# Antibody Fv design against RNA 2',3'-cyclic phosphodiesterase

Target, RNA 2',3'-cyclic phosphodiesterase from Oscillospiraceae: MRLFLAIQLSPAVREALLTAQDALRRQGRGSFPPPENLHLTLAFLGEAEDPARARAALSEVSCRPFSLAVGGPPGHFGDLLWAGVRADPALEELAVSLQADLRSQGFCQEDRPWLPHITLVRRWRGEAPQVTVPHASMVVRQISLLRSDQIDGKRIYTELSHKSLR

Starting Fv, numbered sequentially along each chain: VH: EVQLVESGAEVKKPGSSVKVSCKASGYTFTDSAMHWVRQAPGQGLEWMGGINPDDDKTYYAQKFQGRVTITADESTSTAYMELSSLRSEDTAVYYCARGHGMIFGLLLVWGQGTTVTVSS VL: QSALTQPASVSGSLGQSVTISCTGTSSDVGSLQFVSWYQQHPGKAPNLMIYEKKRNSGVSNRFSGSKSGNTASLTISGLQAEDEADYYCSSVGLGAELVFGGGTKLTVL

Computed backbone of the complex, before any changes:
């Protein structure tokens, strides 16, 4: 099973991102994640036989709740368009500490650069978009362990567990 | 440890083709794109193209479109760059570089470089 | 001409600071939506130093990146002899075209 750790989005942030996706659909083509698949990835865990080690790593998370916001023009990594994320410095601290916890649980975590972003569309085809993500914010109160599946050509994310922040 | 090992130096005649290999180890080969960057003597870095081994999608710089072919073999974790119709100005060091996987164009690890000399 | 313009050379004395600029146009690649910096010593492959404003693992805190408008900057403080190298900025366009700046040769006096 393919596993990853992510922040799931509030209804308000998800709605803002959906509004941006609808505007993007009118200006070009690409593969748009459905609103339920919108998320902020913290770490990819790769293939695993079972989730036990990943749950152990998730249980080691020690972080207080913090704020996160979206809004403004989308960025891109090539033909992947994304919504930028503004957050408390705790987000960066969480991402760094999580990589260390994953290594201690035996994951082969390459020391890979990480920049916070929320994918809006993949394989964009069109002109530079004239789109602004509506401003929205949330308090991050939990971290989720997700399984990624491909079912009938569709990407399905299933939450296997989560860790509440305190 | 992530390592990229390229094939050895080559001397070619004008009009011929060259195929450089790049063997990857230390990561899941399909998790990130492989890029090719060249550098002529005394000159800057020039991106040629890349391939995503997961779906074999290729990317080519406009300058090289039609002359370069980039391929990948998942079973051997090896990427290939073939440049055809060689000219003297194609004399360069050819690097493979592993991309990030999500951040396109962020080149994390580079091969040692393959010197290709084009002369009569 | 490249969509990313760098000075051909810069110089500084040991212990001083230097800044290498990377200026883009307002076009796709030159908007500098994502910028990375590479260091290359003679005869060696390039190394990733900075991505946006962050240092890659193992990079000295004497190296820092910044960006304002269409200009990104690499600043090297406390210059040391080993900092003498070529430096390249890079960015990527919407069509997944990766572009390097022309490179800047840093000479440490």
């Amino acid at each position: 099973m393919r596993l990853f750790l992510a922040i799931q989005l509030s209804p308000a942030v998800r709605e803002a991102l959906l509004t941006a996706q609808d505007a993007l659909r009118r200006q070009g083509r690409g593969s748009f994640p459905p609103p339920e698949n919108l998320h902020l990835t913290l770490a990819f865990l790769g293939e695993a036989e079972d989730p036990a080690r990943a749950r152990a790593a998730l249980s080691e998370v020690s972080c207080r709740p913090f704020s996160l916001a979206v809004g403004g023009p989308p960025g891109h990594f090539g033909d992947l368009l994304w919504a930028g994320v503004r957050a408390d410095p705790a987000l960066e601290e969480l991402a760094v500490s999580l990589q260390a916890d994953l290594r201690s649980q035996g994951f082969c975590q390459e020391d890979r650069p990480w920049l916070p972003h929320i994918t809006l569309v993949r394989r964009w085809r069109g002109e530079a978009p004239q789109v602004t993500v509506p401003h929205a914010s949330m308090v991050v109160r939990q971290i989720s362990l997700l399984r990624s599946d491909q079912i009938d050509g569709k990407r399905i994310y299933t939450e296997l567990s989560h860790k509440s922040l305190r | 440890e992530v390592q990229l090992v390229e094939s050895g130096a080559e001397v070619k005649k004008p009009g011929s083709s060259v195929k450089v290999s790049c063997k990857a180890s230390g990561y899941t080969f399909t998790d990130s794109a492989m890029h090719w960057v060249r550098q002529a003597p005394g000159q800057g870095l020039e991106w040629m193209g890349g391939i995503n081994p997961d779906d074999d999608k290729t990317y080519y710089a406009q300058k090289f479109q039609g002359r370069v072919t980039i391929t990948a073999d998942e079973s051997t974790s090896t990427a290939y760059m073939e440049l055809s119709s060689l000219r003297s100005e194609d004399t360069a060091v050819y690097y493979c570089a592993r991309g990030h996987g999500m951040i396109f164009g962020l080149l994390l690890v580079w091969g040692q470089g393959t010197t290709v000399t084009v002369s009569s | 001409q490249s969509a990313l313009t760098q000075p051909a050379s810069v110089s500084g004395s040991l212990g001083q600071s230097v800044t290498i600029s990377c200026t883009g146009t307002s076009s796709d690649v030159g908007s500098l939506q994502f910028v990375s910096w590479y260091q290359q010593h003679p005869g060696k492959a390039p190394n990733l130093m900075i991505y946006e404003k962050k240092r890659n693992s193992g990079v000295s805190n004497r190296f820092s990146g910044s960006k304002s408008g269409n200009t990104a900057s690499l600043t090297i403080s406390g210059l040391q002899a080993e900092d003498e190298a070529d430096y390249y900025c890079s960015s990527v366009g919407l069509g997944a075209e990766l572009v390097f700046g022309g490179g800047t040769k840093l000479t440490v006096l």

All structures were computed, so every effect on binding is a prediction rather than a measurement.

1. The first candidate combined heavy-chain Y59K with light-chain Y51F+V92L. Light-chain Tyr51, a framework residue, lay against target Pro113 and Leu115, while the other two positions only grazed the target. The mutations were expected to reduce affinity sharply. No reliable pose emerged, leaving the cause unclear.

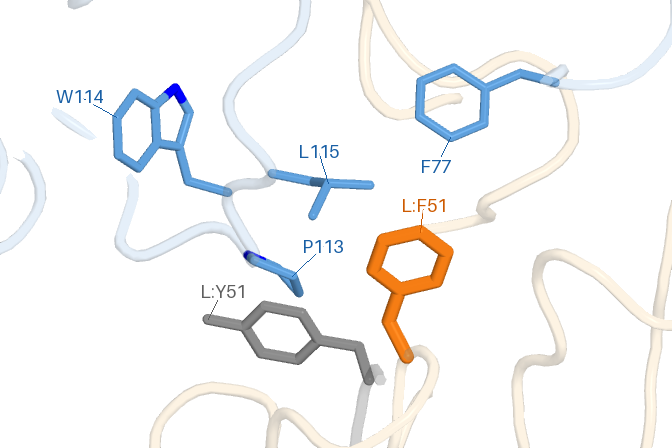
Light-chain Y51F near target Pro113, Trp114 and Leu115, with the old side chain gray, the new one orange and the target blue. Each close-up shows one of several predicted models, with close polar atoms joined by dashes; the text follows the consensus of the predictions, so the two can differ.

2. Heavy-chain I103Q+L108D was paired with light-chain N56A+A96S. Heavy-chain Ile103 had rested on target Phe77 and Leu115, and heavy-chain Leu108 on Arg112 and Pro113. Light-chain Asn56 brushed target Pro113, and light-chain Ala96 met Gly78. This set was expected to reduce affinity greatly. The Fv could not be placed with confidence, though aspartate may have been a poor cover for the nonpolar ring of target Pro113.

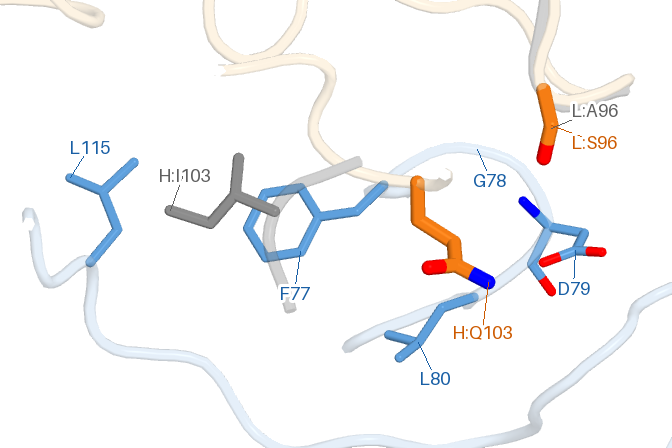
Heavy-chain I103Q and light-chain A96S, overlaid on the earlier pose near target Phe77, Gly78 and Leu115.

3. Next came heavy-chain R98K+F104Y with light-chain F34S+Y51H. Heavy-chain Arg98 formed a salt bridge with target Glu110, and heavy-chain Phe104 covered Phe77 and Gly78. Both light-chain rings touched target Leu115. A large reduction in affinity was expected. There was no dependable pose, but making three aromatic residues more polar plausibly weakened hydrophobic packing.

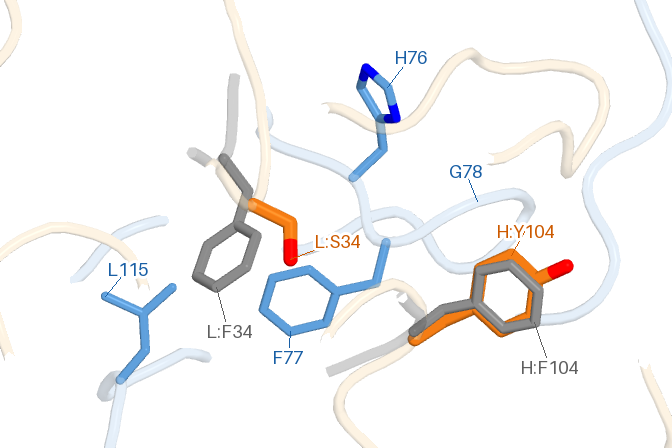
Heavy-chain F104Y and light-chain F34S beside target Phe77, Gly78 and Leu115.

4. Heavy-chain L108Y and light-chain Y51L+L94K replaced two residues lying against target Pro113, along with light-chain Leu94, which met target His76 and Ala128. The candidate was expected to reduce affinity severely. With no trustworthy pose, the lost ring at light-chain 51 and the new charge at light-chain 94 remained only suspects.

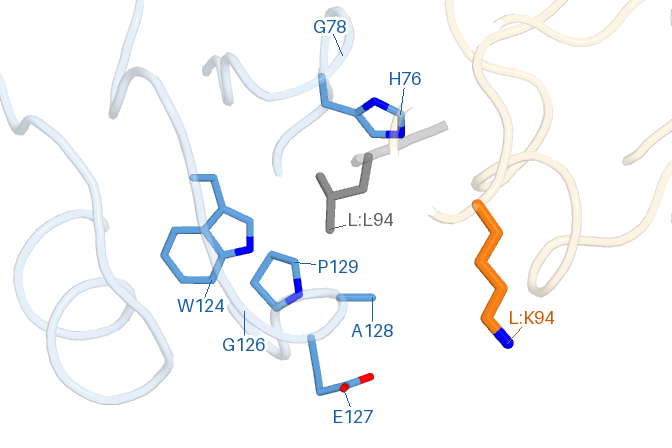
Light-chain L94K, overlaid on the earlier pose near target His76, Trp124 and Ala128.

5. Heavy-chain I103V+L108I altered the aliphatic contacts with target Phe77, Leu115, Arg112 and Pro113, while light-chain G93A added a methyl group at the edge of target His76 and Gly78. Together they were expected to reduce affinity. All three positions kept their partners, so the contacts did not explain the loss.

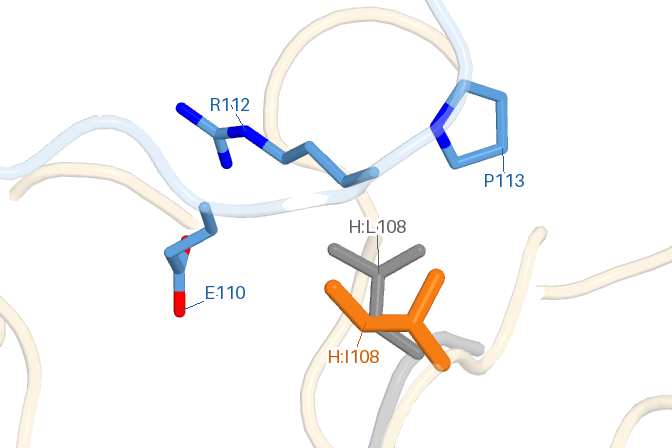
Heavy-chain L108I beside target Glu110, Arg112 and Pro113.

6. This candidate carried heavy-chain K57D+Y59F+H100R and light-chain Q33Y. Heavy-chain Lys57 paired with target Asp79, which heavy-chain Tyr59 skimmed. Heavy-chain His100 hydrogen-bonded to target Arg112 and Pro113, and light-chain Gln33 leaned on His76. The changes were expected to reduce affinity steeply, and gave no credible pose. Like-charge repulsion near target Asp79 and Arg112 was one possible cause.

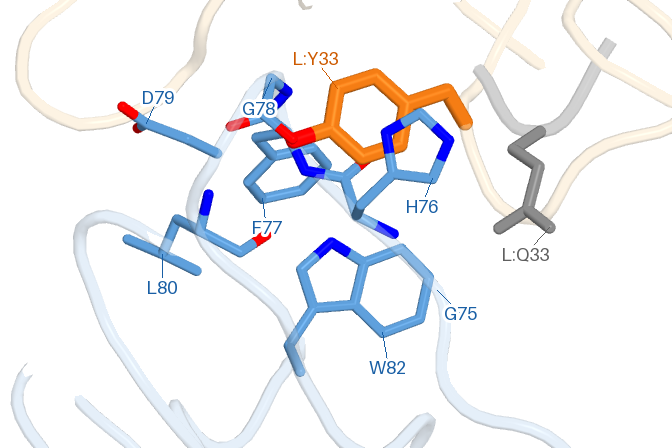
Light-chain Q33Y, overlaid on the earlier pose near target Gly75, His76 and Phe77.

7. Heavy-chain M102D+I103P accompanied light-chain F34V+A96G. Heavy-chain Met102 had touched target Phe44 and His117, and the other three residues shared the surface formed by target Phe77, Gly78 and Leu115. Affinity was expected to stay about the same, and the mutations were not kept. Heavy-chain Asp102 gained a salt bridge with target Arg122, heavy-chain Pro103 retained only Phe77, and light-chain Val34 reached both Phe77 and Leu115. Light-chain Gly96 made little contact, and heavy-chain His100 let go of target Arg112. Gains and losses may have cancelled.

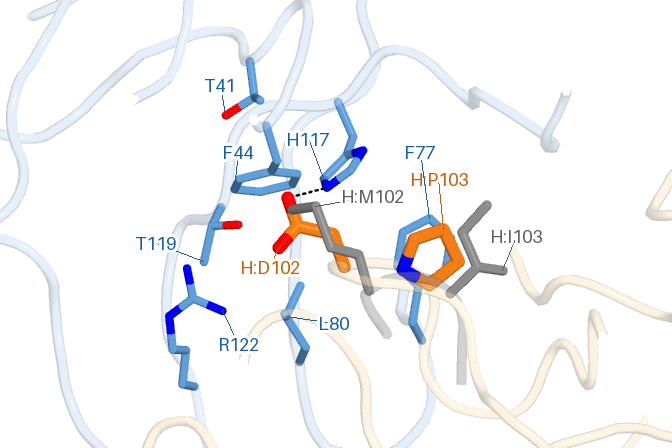
Heavy-chain M102D+I103P among target Phe44, Phe77, His117 and Arg122.

8. Heavy-chain R98N and light-chain K54M+S57K changed three polar contacts. Heavy-chain Arg98 paired with target Glu110, light-chain Lys54 engaged Glu92 and the Trp114 backbone, and light-chain Ser57 hydrogen-bonded to Asp111. The combination was expected to reduce affinity. Heavy-chain Asn98 found no steady partner, and light-chain Met54 and Lys57 merely grazed the target. The lost polar bonds probably accounted for the decline.

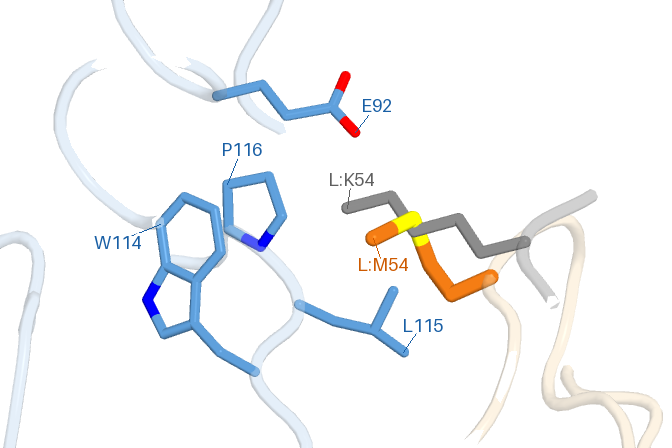
Light-chain K54M near target Glu92, Trp114 and Leu115.

9. Heavy-chain N52D was tried with light-chain Q33S+F34P. Heavy-chain Asn52 had no lasting contact, while light-chain Gln33 and Phe34 touched target His76 and Leu115, respectively. The candidate was expected to enhance affinity and became the working design. Heavy-chain Asp52 formed a salt bridge with target Arg123, to which heavy-chain Tyr59 now hydrogen-bonded. Light-chain Ser33 stayed on target His76, light-chain Pro34 met Phe77, and light-chain Leu32 gained Gly75 and Trp82. Better charge pairing, a loop reshaped by proline, or both may have helped.

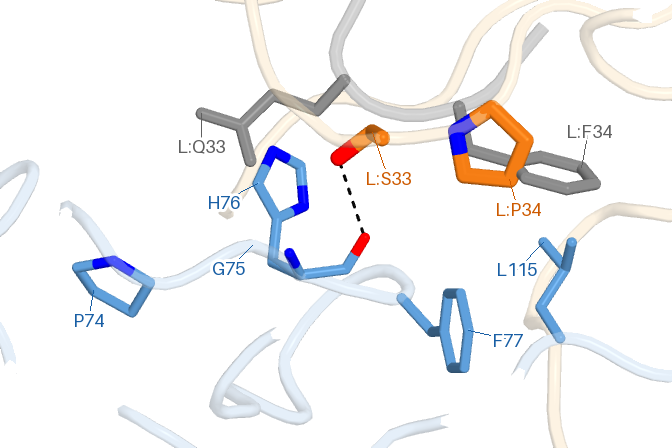
Light-chain Q33S+F34P beside target His76, Phe77 and Leu115.

10. On the new working design, heavy-chain F104S replaced the ring over target Phe77 and Gly78, and light-chain L32I+P34L altered the contacts with target Gly75, Trp82 and Phe77. This was expected to reduce affinity greatly. No pose was convincing, but disturbed packing around target Phe77 seemed a likely cause.

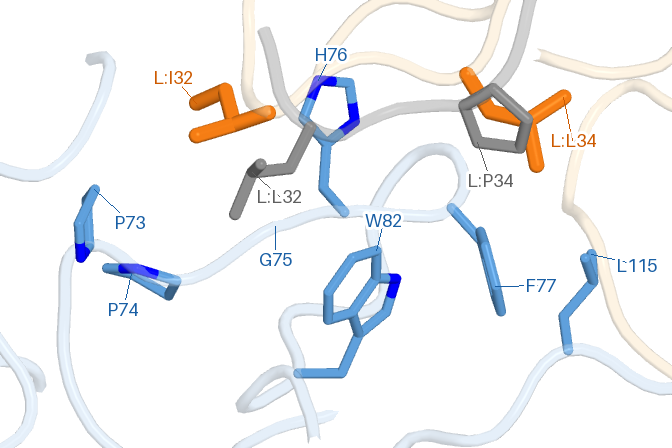
Light-chain L32I+P34L near target Gly75, Phe77 and Trp82.

11. Heavy-chain Y59A was combined with light-chain G93I+L94N. Heavy-chain Tyr59 hydrogen-bonded to target Arg123, light-chain Gly93 skimmed His76 and Gly78, and light-chain Leu94 nestled against His76, Trp124 and Ala128. A steep reduction in affinity was expected. The complex could not be modelled reliably, though asparagine may have been too polar to replace the leucine.

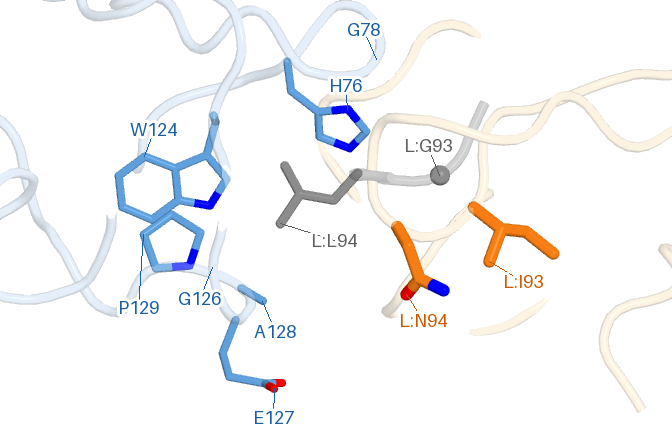
Light-chain G93I+L94N, overlaid on the earlier pose near target His76, Trp124 and Ala128.

12. Heavy-chain D31S+Y59T+F104A shortened three side chains, which had respectively paired with target Arg2, hydrogen-bonded to Arg123, and covered Phe77 and Gly78. The mutations were expected to reduce affinity. Heavy-chain Ser31 and Thr59 had no stable contacts, and heavy-chain Ala104 kept only target Phe77. Heavy-chain Asp52 and Asp55 also lost their salt bridges to target Arg123. These losses, with little gained in return, probably added up.

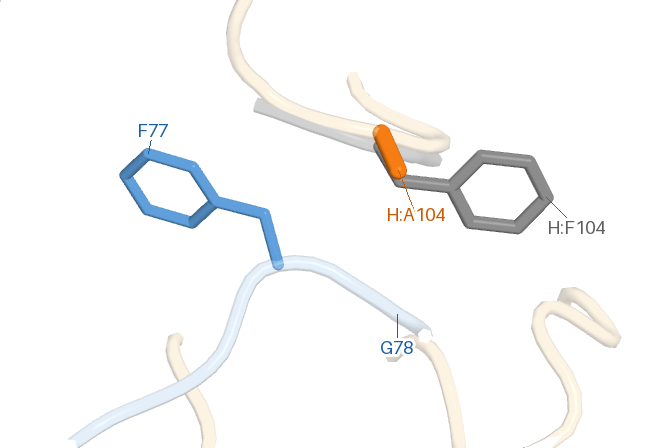
Heavy-chain F104A beside target Phe77 and Gly78.

13. Heavy-chain D55N+Y59F changed two partners of target Arg123. Light-chain S57L+L94Q changed the serine bonded to target Asp111 and the leucine against His76, Trp124 and Ala128. The set was expected to reduce affinity sharply. Without a dependable pose, the cost of removing polar groups could not be separated from that of losing the leucine.

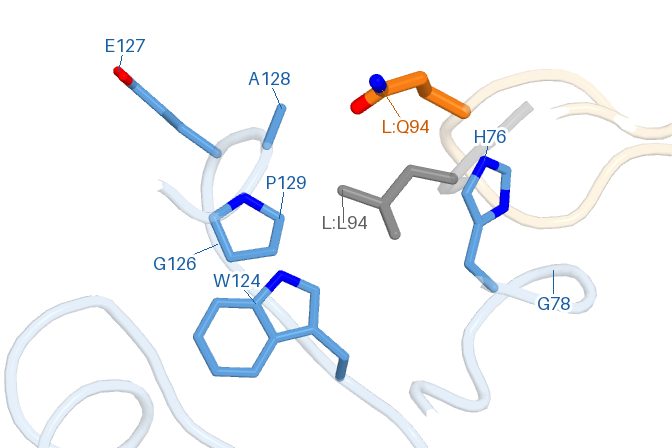
Light-chain L94Q near target His76, Trp124 and Ala128.

14. Heavy-chain G101R+I103Q came with light-chain G93L. Both glycines had made only glancing contact, while heavy-chain Ile103 lay on target Phe77 and Leu115. Expected to enhance affinity greatly, this candidate became the working design. Heavy-chain Arg101 lay against target Phe44, and heavy-chain Gln103 kept Phe77 while hydrogen-bonding to the backbone of Pro113 and Leu115. Light-chain Leu93 still hardly touched the target. Heavy-chain Lys57 gained a salt bridge to target Asp79, although bridges to Arg2 and Arg123 disappeared. New packing and backbone bonds probably outweighed those losses. Heavy-chain I103Q had also appeared in candidate 2, so the accompanying mutations evidently mattered.

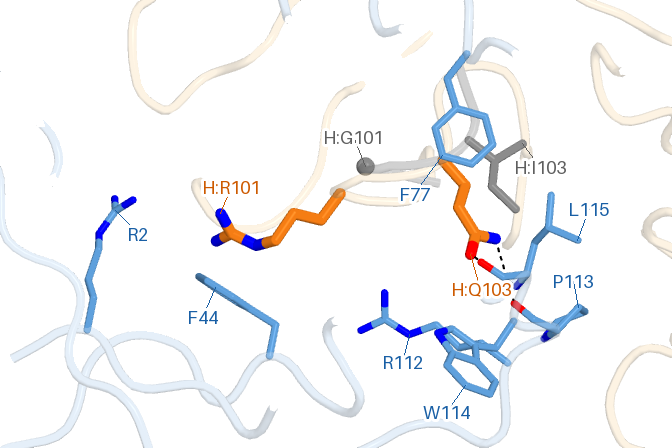
Heavy-chain G101R+I103Q among target Phe44, Phe77, Pro113 and Leu115.

15. Heavy-chain T30R+R98E+M102D+L108Y followed. Heavy-chain Thr30 had no steady partner, and heavy-chain Arg98 paired with target Glu110 but sat near the like-charged Arg112. Heavy-chain Met102 now only brushed target Phe77 and His117, and heavy-chain Leu108 touched Arg112. The mutations were expected to enhance affinity and were kept. Heavy-chain Glu98 formed a salt bridge with target Arg112, and heavy-chain Asp102 formed one with Arg122 while touching Leu80. Heavy-chain Tyr108 covered target Arg112 and Pro113 and hydrogen-bonded to the latter's backbone, whereas heavy-chain Arg30 barely reached Arg2. Bridges to target Arg2 and Arg123 returned, and the one to Asp79 was lost. Matching acids to the target's arginines likely helped, though no mutation was tested alone.

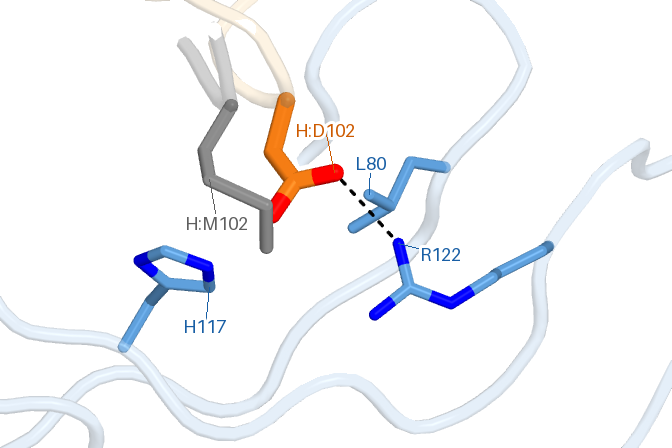
Heavy-chain M102D beside target Leu80, His117 and Arg122.

Candidate 15 was the best overall and was expected to enhance affinity greatly over the start. It carried heavy-chain T30R+N52D+R98E+G101R+M102D+I103Q+L108Y and light-chain Q33S+F34P+G93L.

Final Fv: VH: EVQLVESGAEVKKPGSSVKVSCKASGYTFRDSAMHWVRQAPGQGLEWMGGIDPDDDKTYYAQKFQGRVTITADESTSTAYMELSSLRSEDTAVYYCAEGHRDQFGLLYVWGQGTTVTVSS VL: QSALTQPASVSGSLGQSVTISCTGTSSDVGSLSPVSWYQQHPGKAPNLMIYEKKRNSGVSNRFSGSKSGNTASLTISGLQAEDEADYYCSSVLLGAELVFGGGTKLTVL

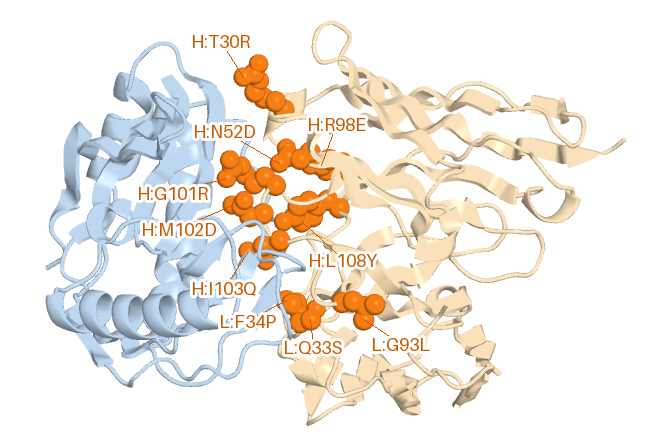
The whole final complex, with the target pale blue, the binder pale orange and side chains that differ from the start as orange spheres.

The predictions favored acids facing the target's arginines: heavy-chain Asp31, Asp55, Glu98 and Asp102 opposite target Arg2, Arg123, Arg112 and Arg122, respectively. Along target Pro113 to Leu115, they favored side chains that both packed and hydrogen-bonded to the backbone, as heavy-chain Gln103 and Tyr108 did. Light-chain Lys54 supplied a positive charge for target Glu92, and heavy-chain Arg101 a long side chain over Phe44.

Elsewhere, the models preferred close, mostly nonpolar packing: heavy-chain Phe104 and light-chain Pro34 on target Phe77, light-chain Leu32 on Pro73 and Gly75, light-chain Tyr51 on Pro113 to Leu115, and light-chain Leu94 on His76, Trp124 and Ala128. Every candidate that replaced light-chain Tyr51 or Leu94, or heavy-chain Tyr59 or Phe104, was expected to reduce affinity. Although those mutations always came with others, the predictions argued for keeping these residues and against stripping polar bonds without supplying new ones.